# Shaping a minibinder against a nuclease A inhibitor family protein

Our starting design was a 79-residue minibinder that laid two helices against a nuclease A inhibitor family protein from Hymenobacteraceae, possibly one domain of it. Nothing was measured in the lab: all structures and outcomes were computed.

Target sequence: MNQEQLKQELKKAADGLLMLSETEEAIECFFHEKPDHEPFTPDLVVKWAGKPAGKKVEVQELDYFFRNMVREDPDEGPQQHEQAARFRNLVATLKELLQDVKVYKIDEIGVDVYILGRTPDGDYAGYKTIVVET

Starting binder: PNENLSGLSRAEARRRIRARLERTRRRFSRFLPRFRAAIAARERGEPGAMTEAEFQAYMATYMEFRVDARGMERFLYGQ

In silico complex, binder last:
Amino acid sequence: MNQEQLKQELKKAADGLLMLSETEEAIECFFHEKPDHEPFTPDLVVKWAGKPAGKKVEVQELDYFFRNMVREDPDEGPQQHEQAARFRNLVATLKELLQDVKVYKIDEIGVDVYILGRTPDGDYAGYKTIVVET
Amino acid sequence: PNENLSGLSRAEARRRIRARLERTRRRFSRFLPRFRAAIAARERGEPGAMTEAEFQAYMATYMEFRVDARGMERFLYGQ
């Protein structure tokens, strides 16, 4: 799969889907070329986000971040169950297309969240969104 | 007027709280971009950026949304 096809599959998986937290936010596709002449660190995500250096970054495992979004609640209706299935597909898509997918949370009002993994070419792809956590 | 949630079945109470949570989330979603834009403008040093008093008012509203949503989620999901 070439990089354009990869970007289209990521977009398709998120199409019409909102990130659900204390707010409902868009899920945007994100792409960034691999870093030049330096190893990747989570602090690079702050730079890629255009934020001041020194903002704190928390790294979270993919399955843990989505743990409550992928679960069907038996007391909820078909809309919640459909939403949970969409998030399960989103997680599966990320794992299929990308390597070593992690969630990067930048310390900001309404937390900036980057869900990123490596493409076959060594670049970084996935999603960015905003999450308000309790 | 006092809302009597204690007179509702568990299913009815859950439906009402879910509807209220959805409304709260939509209001929060309209509010948050304004707060984030005001913070960003202040960080850039723009003329007329929000004052400290305005920041505290925004923060109070932000916290009120979070507390209201958290209470409803605790009822619905047992947290």

The binder's first helix ran along a series of target loops. At one end, its R10, R14 and R18 formed salt bridges in the target's acidic D73–E76 stretch. Midway, its R25, F28 and S29 met target residues S21 to E24. Farther along, its L32, F35, R36 and I39 gathered around the target's I109 and G110. From the second helix, Y62, R66 and R70 reached the target's I109 and V132 to T134.

Each mutant was made from the best design so far, the working design, and compared with it.

## 1. R66->L + A69->L

Predicted affinity decreased, and the starting design stayed. In the second helix, R66 had rested on the target's V132 and hydrogen-bonded to its E133 backbone, while A69 grazed target E22. Leucine's side chain cannot make that bond, but the mutant could not be placed reliably, leaving the cause uncertain.

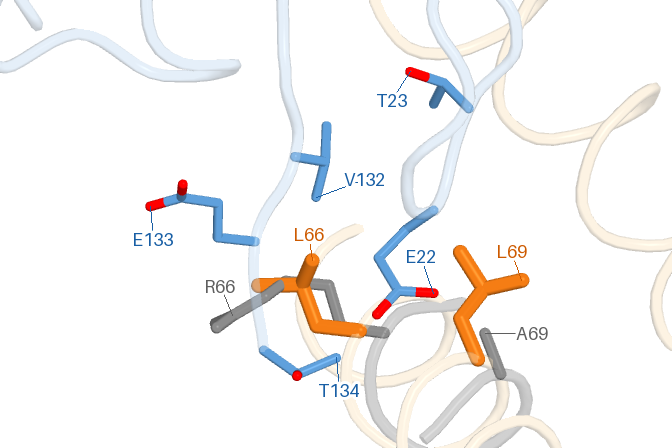
R66->L + A69->L is overlaid on the earlier pose near target E22, T23 and V132 to T134, with old side chains gray, new ones orange and target residues blue. These views use one predicted model apiece and draw its polar contacts as dashes; the text goes by what most predictions agree on, which may be fewer bonds.

## 2. R25->M + M59->R

This pair was predicted to be damaging and was dropped. R25, in the first helix, had donated a hydrogen bond to the target's S21 backbone, which methionine's side chain cannot do. M59, in the second, had brushed the target's hydrophobic I109, perhaps poor company for a charge. No dependable pose emerged to test either idea.

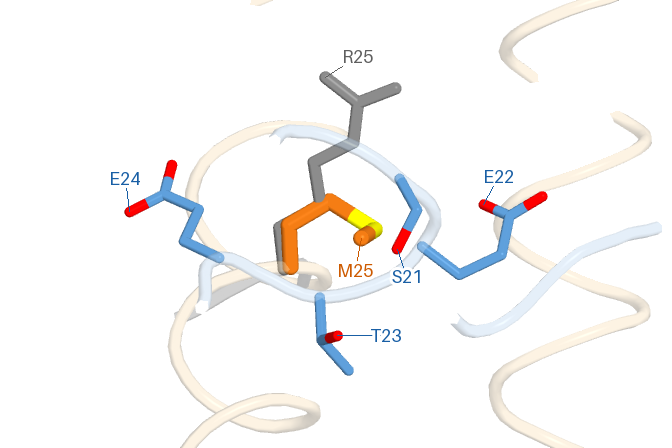
R25->M is overlaid on the earlier pose beside target S21 to E24.

## 3. F55->Y + E64->A

Computed binding went up sharply, and this mutant became the working design. Neither second-helix position held a steady target contact before or after, so direct contacts did not explain the gain. Elsewhere, binder E43 settled against target P52 and binder F65 against target E22, while the binder's R14 and R18 lost salt bridges to D75 and E76. Shedding a negative charge may have suited this acidic target.

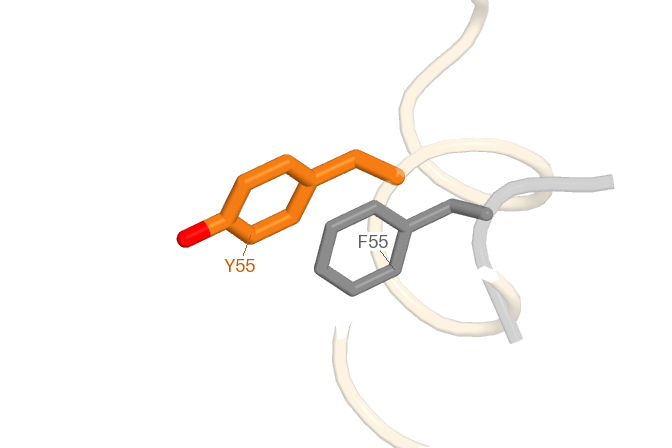
F55->Y is shown with no target residue near enough to draw.

## 4. P1->F + E73->D

Predicted affinity was higher, and both mutations were carried forward. The binder's first residue stayed clear of the target. In the second helix, E73 had hydrogen-bonded to target T134 but sat near the like charge of target E22. The shorter aspartate did neither, possibly easing repulsion. The binder's R10, R14 and R18 also gained salt bridges to the target's D75 or E76, although its R25 lost one to E22.

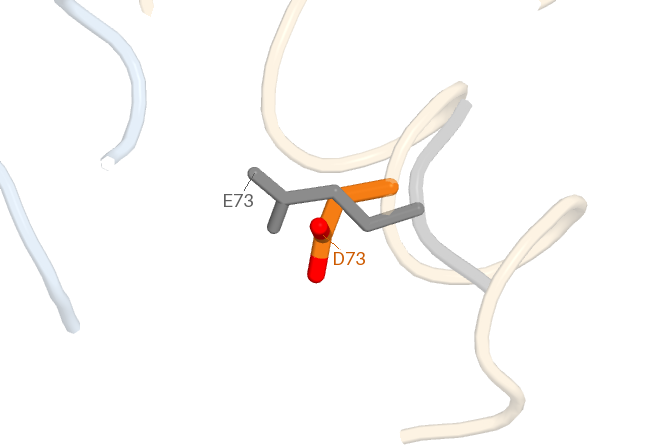
E73->D is shown with the old binder overlaid on the new pose and no target residue within drawing range.

## 5. R14->E + A69->Q

Computed binding fell steeply, so the pair was discarded. The binder's R14 had lain against target D75 and paired with E76. Glutamate held neither contact, and the salt bridges from binder R10 and R18 vanished too. Q69 added a hydrogen bond to the target's E22 backbone, but an acid facing an acidic loop plausibly outweighed it.

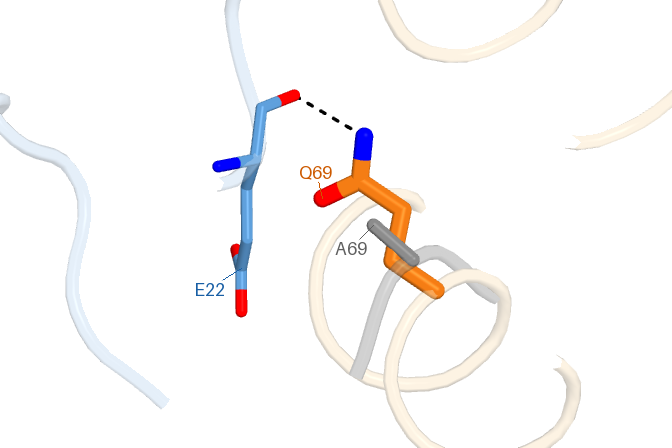
A69->Q is shown beside target E22.

## 6. R25->P + R36->V

These mutations were predicted to be severely damaging and were not kept. The binder's R25 had touched target L20 and T23 and bonded to the S21 backbone. Its R36 had bonded to the target's I109 and G110 backbone and formed a salt bridge with D112. Neither new side chain offers such bonds, and proline can kink a helix, though no trustworthy pose showed what happened.

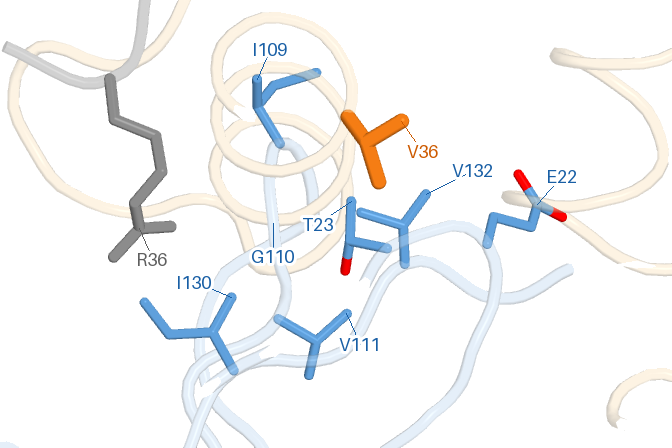
R36->V is overlaid on the earlier pose among target E22, T23, I109 to V111, I130 and V132.

## 7. R14->L + I39->E

Predicted affinity dropped a long way, and the working design stood. Binder L14 touched target D75 and E76 but could form no salt bridge. At the far end of the first helix, I39 had covered target I109, whereas glutamate only skimmed target K55. The binder shifted, and its R25 and F28 came off target T23. Both mutations arguably mismatched their surroundings.

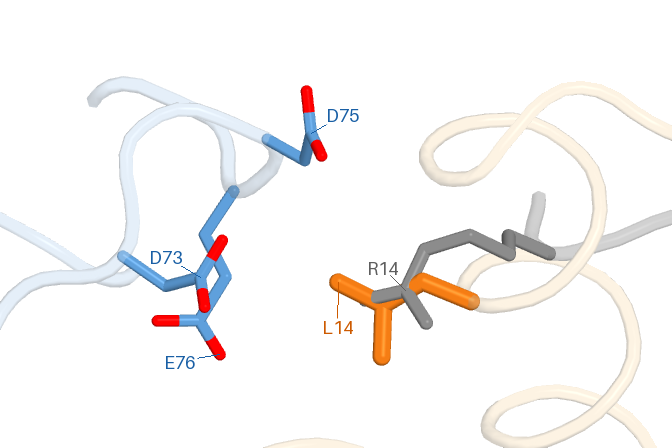
R14->L is shown with target D73, D75 and E76.

## 8. I39->F + R66->V

Here predicted affinity was much lower, and neither mutation survived. Binder F39 still met target I109, but binder L32 lost hold of that residue, perhaps displaced by the bulkier ring. V66 scarcely reached the target's E22 and V132, giving up arginine's salt bridge to E22 and bond to the E133 backbone. The blame could not be divided.

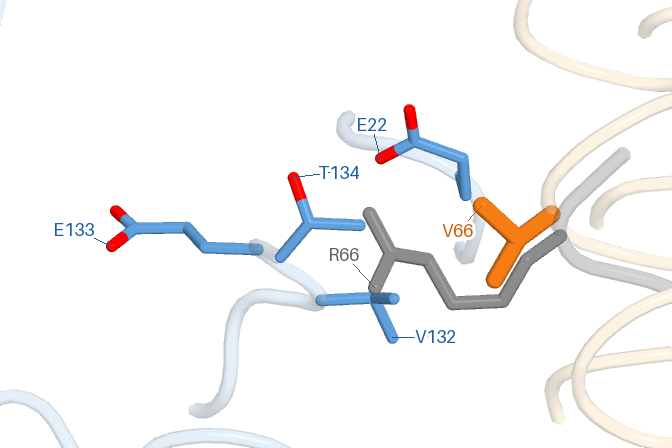
R66->V is shown near target E22 and V132 to T134.

## 9. P33->K + D73->M

The pair was predicted to be advantageous and entered the working design. Unlike the binder's D73, methionine reached the target, lying against S21 and E22 without bringing a negative charge. Position 33 made no steady contact either way, but replacing proline may have steadied the first helix, where L32 gained contact with target G110. Either mutation could have helped.

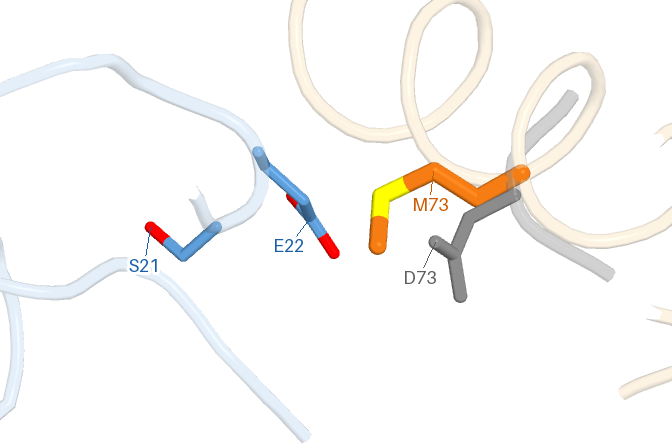
D73->M is shown with target S21 and E22.

## 10. S29->V + L32->I

Computed binding went down heavily, and the mutant was set aside. The binder's S29 had hydrogen-bonded to the target's E24 backbone and to E25; valine instead leaned on L20 and I130. Binder I32 kept target G110 but lost I109. The pose moved, and binder R25 lost its bond to target S21. Removing a hydrogen-bond donor beside the acidic loop was a plausible cause.

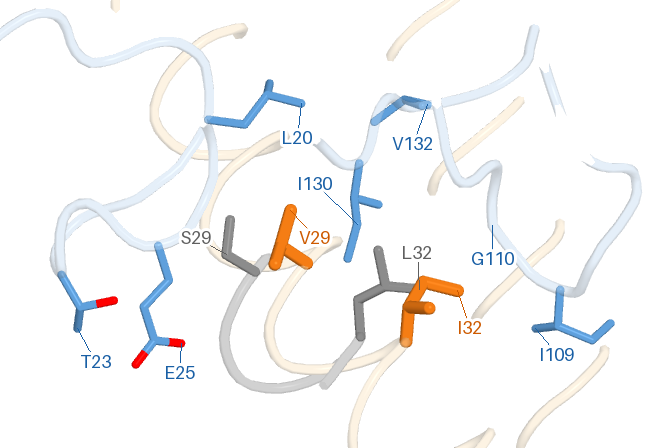
S29->V + L32->I is shown among target L20, T23, E25, I109, G110, I130 and V132.

## 11. R14->Q + Y62->H

A large decrease in predicted affinity ruled this pair out. Binder Q14 lost arginine's contact with target D75. In the second helix, Y62 had pressed on target I109, which the smaller histidine hardly reached. The binder's L32 and F35 also left I109, suggesting that the hydrophobic cluster had loosened as a whole.

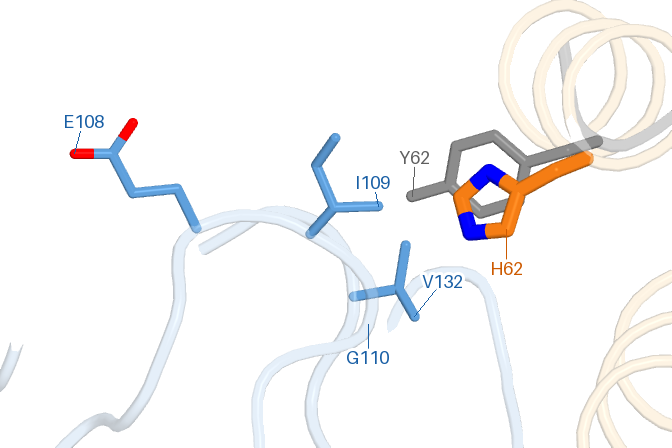
Y62->H is shown near target E108 to G110 and V132.

## 12. F1->N + S29->R

These mutations were predicted to be tolerated, without enough change to replace the working design. Binder position 1 remained out of contact. R29 exchanged serine's hydrogen bonds for salt bridges with target E24 and E25, and its backbone bonded to target T23. The new contacts may simply have compensated for the old.

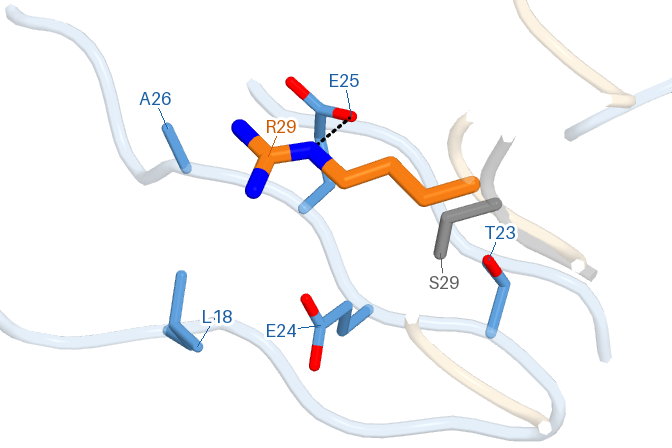
S29->R is shown with target L18 and T23 to A26.

## 13. R14->Y + R66->Q

Predicted affinity was lower, and the working design remained. Binder Y14 lay against target D75 as arginine had, but without its charge. Q66 still touched target V132 and hydrogen-bonded to E22, while losing the salt bridge and the E133 backbone bond. Position 14 was a suspect, since every mutant changing it had lost ground.

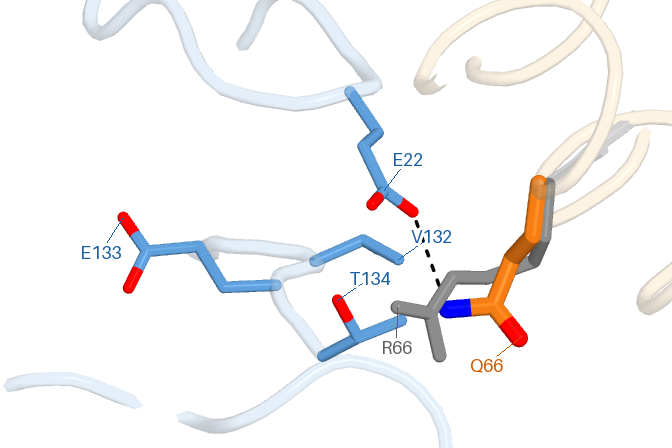
R66->Q is shown beside target E22 and V132 to T134.

## 14. R10->Y + R66->G

Computed binding held about level, and the pair was not adopted. Binder Y10 replaced a salt bridge to target D75 with a hydrogen bond and packing. G66 surrendered nearly all of arginine's contacts, while binder Y62 picked up target T134. R66 therefore seemed dispensable, at least alongside Y10, so its lost bonds alone could not explain the earlier declines.

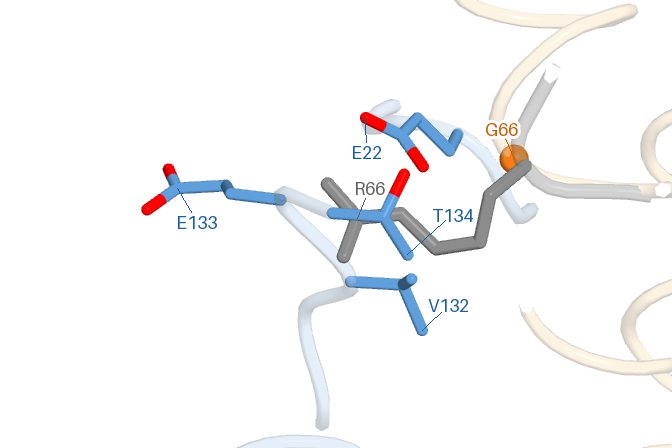
R66->G is shown near target E22 and V132 to T134.

## 15. R25->V + F35->M

Predicted affinity decreased markedly, and both mutations were rejected. Binder V25 touched target L20 and S21 but lost the backbone hydrogen bond and the reach to T23 and E24. The binder's F28 and S29 lost contacts with that loop too. M35 still met target I109, making position 25 the likelier cause.

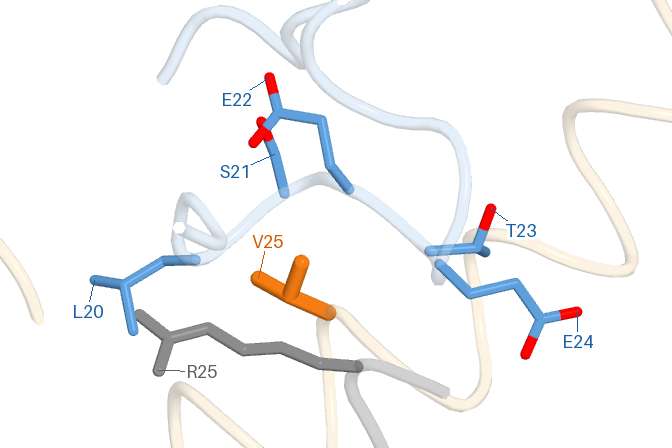
R25->V is shown along target L20 to E24.

## 16. L32->V + Q79->Y

Predicted affinity was essentially unchanged, so the working design stayed. Binder V32 only grazed the target's I109 and G110, where leucine had packed. At the binder's tail, Y79 settled on target N68, which glutamine had merely brushed. Either that offset a loss, or position 32 could accept a smaller side chain.

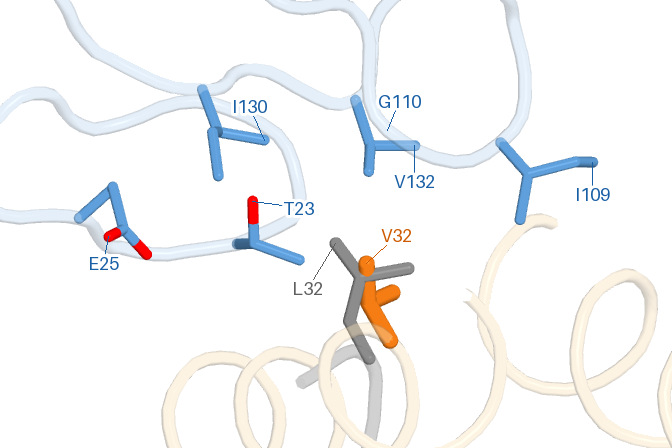
L32->V is shown among target T23, E25, I109, G110, I130 and V132.

## 17. S29->R + R70->F

Computed binding hardly moved, and this mutant was not retained. Binder R29 again formed salt bridges with target E24 and E25. In the second helix, F70 made only glancing contact with target E22, where arginine had packed, suggesting that this contact mattered little.

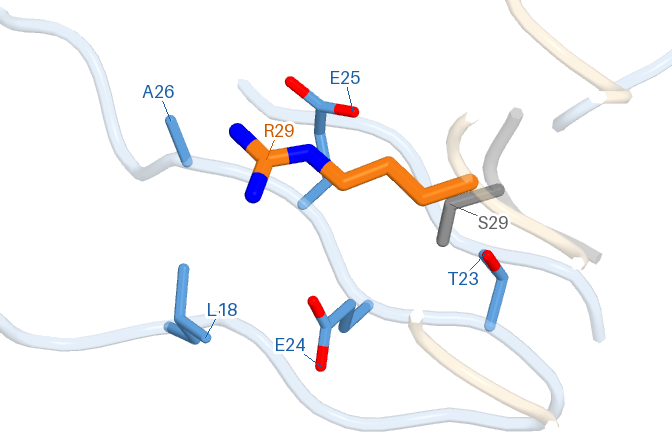
S29->R is shown facing target L18 and T23 to A26.

## The final design

Mutant 9 was the best overall, with a confidently modelled interface and far higher predicted affinity than the start. It carried P1->F + P33->K + F55->Y + E64->A + E73->M.

Final binder: FNENLSGLSRAEARRRIRARLERTRRRFSRFLKRFRAAIAARERGEPGAMTEAEYQAYMATYMAFRVDARGMMRFLYGQ

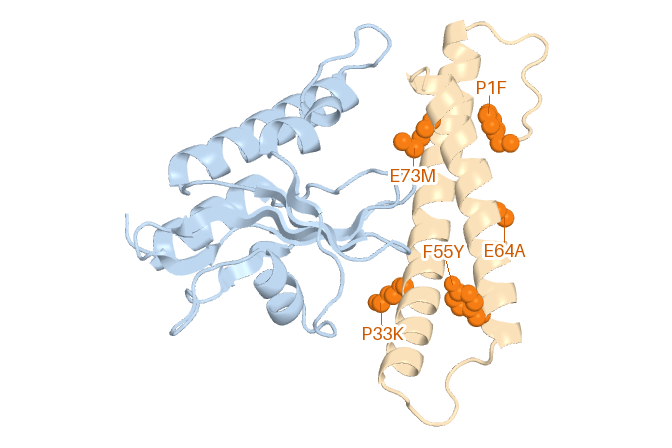
The final complex is shown with the target pale blue, the binder pale orange and side chains differing from the start as orange spheres.

## What the predictions favored

Because mutations came in pairs, each preference is an inference. The target's L20–E25 loop favored hydrogen-bond donors: arginine at binder position 25, and serine or arginine at 29, with F28 packed alongside. Its acidic D75 and E76 favored arginine at binder position 14, while position 10 accepted tyrosine.

Around the target's I109, the predictions favored a close-fitting hydrophobic cluster of binder L32, F35, I39 and Y62, with valine tolerated at 32 and R36 bonding to the target's backbone and D112. Near target E22, they favored a small alanine at binder position 69 and uncharged methionine at 73. Binder positions 66 and 70 appeared more negotiable.

The changes to avoid, by these predictions, were acids facing acidic loops, proline within the first helix, charge or extra bulk beside target I109, and the loss of binder R14 or R25.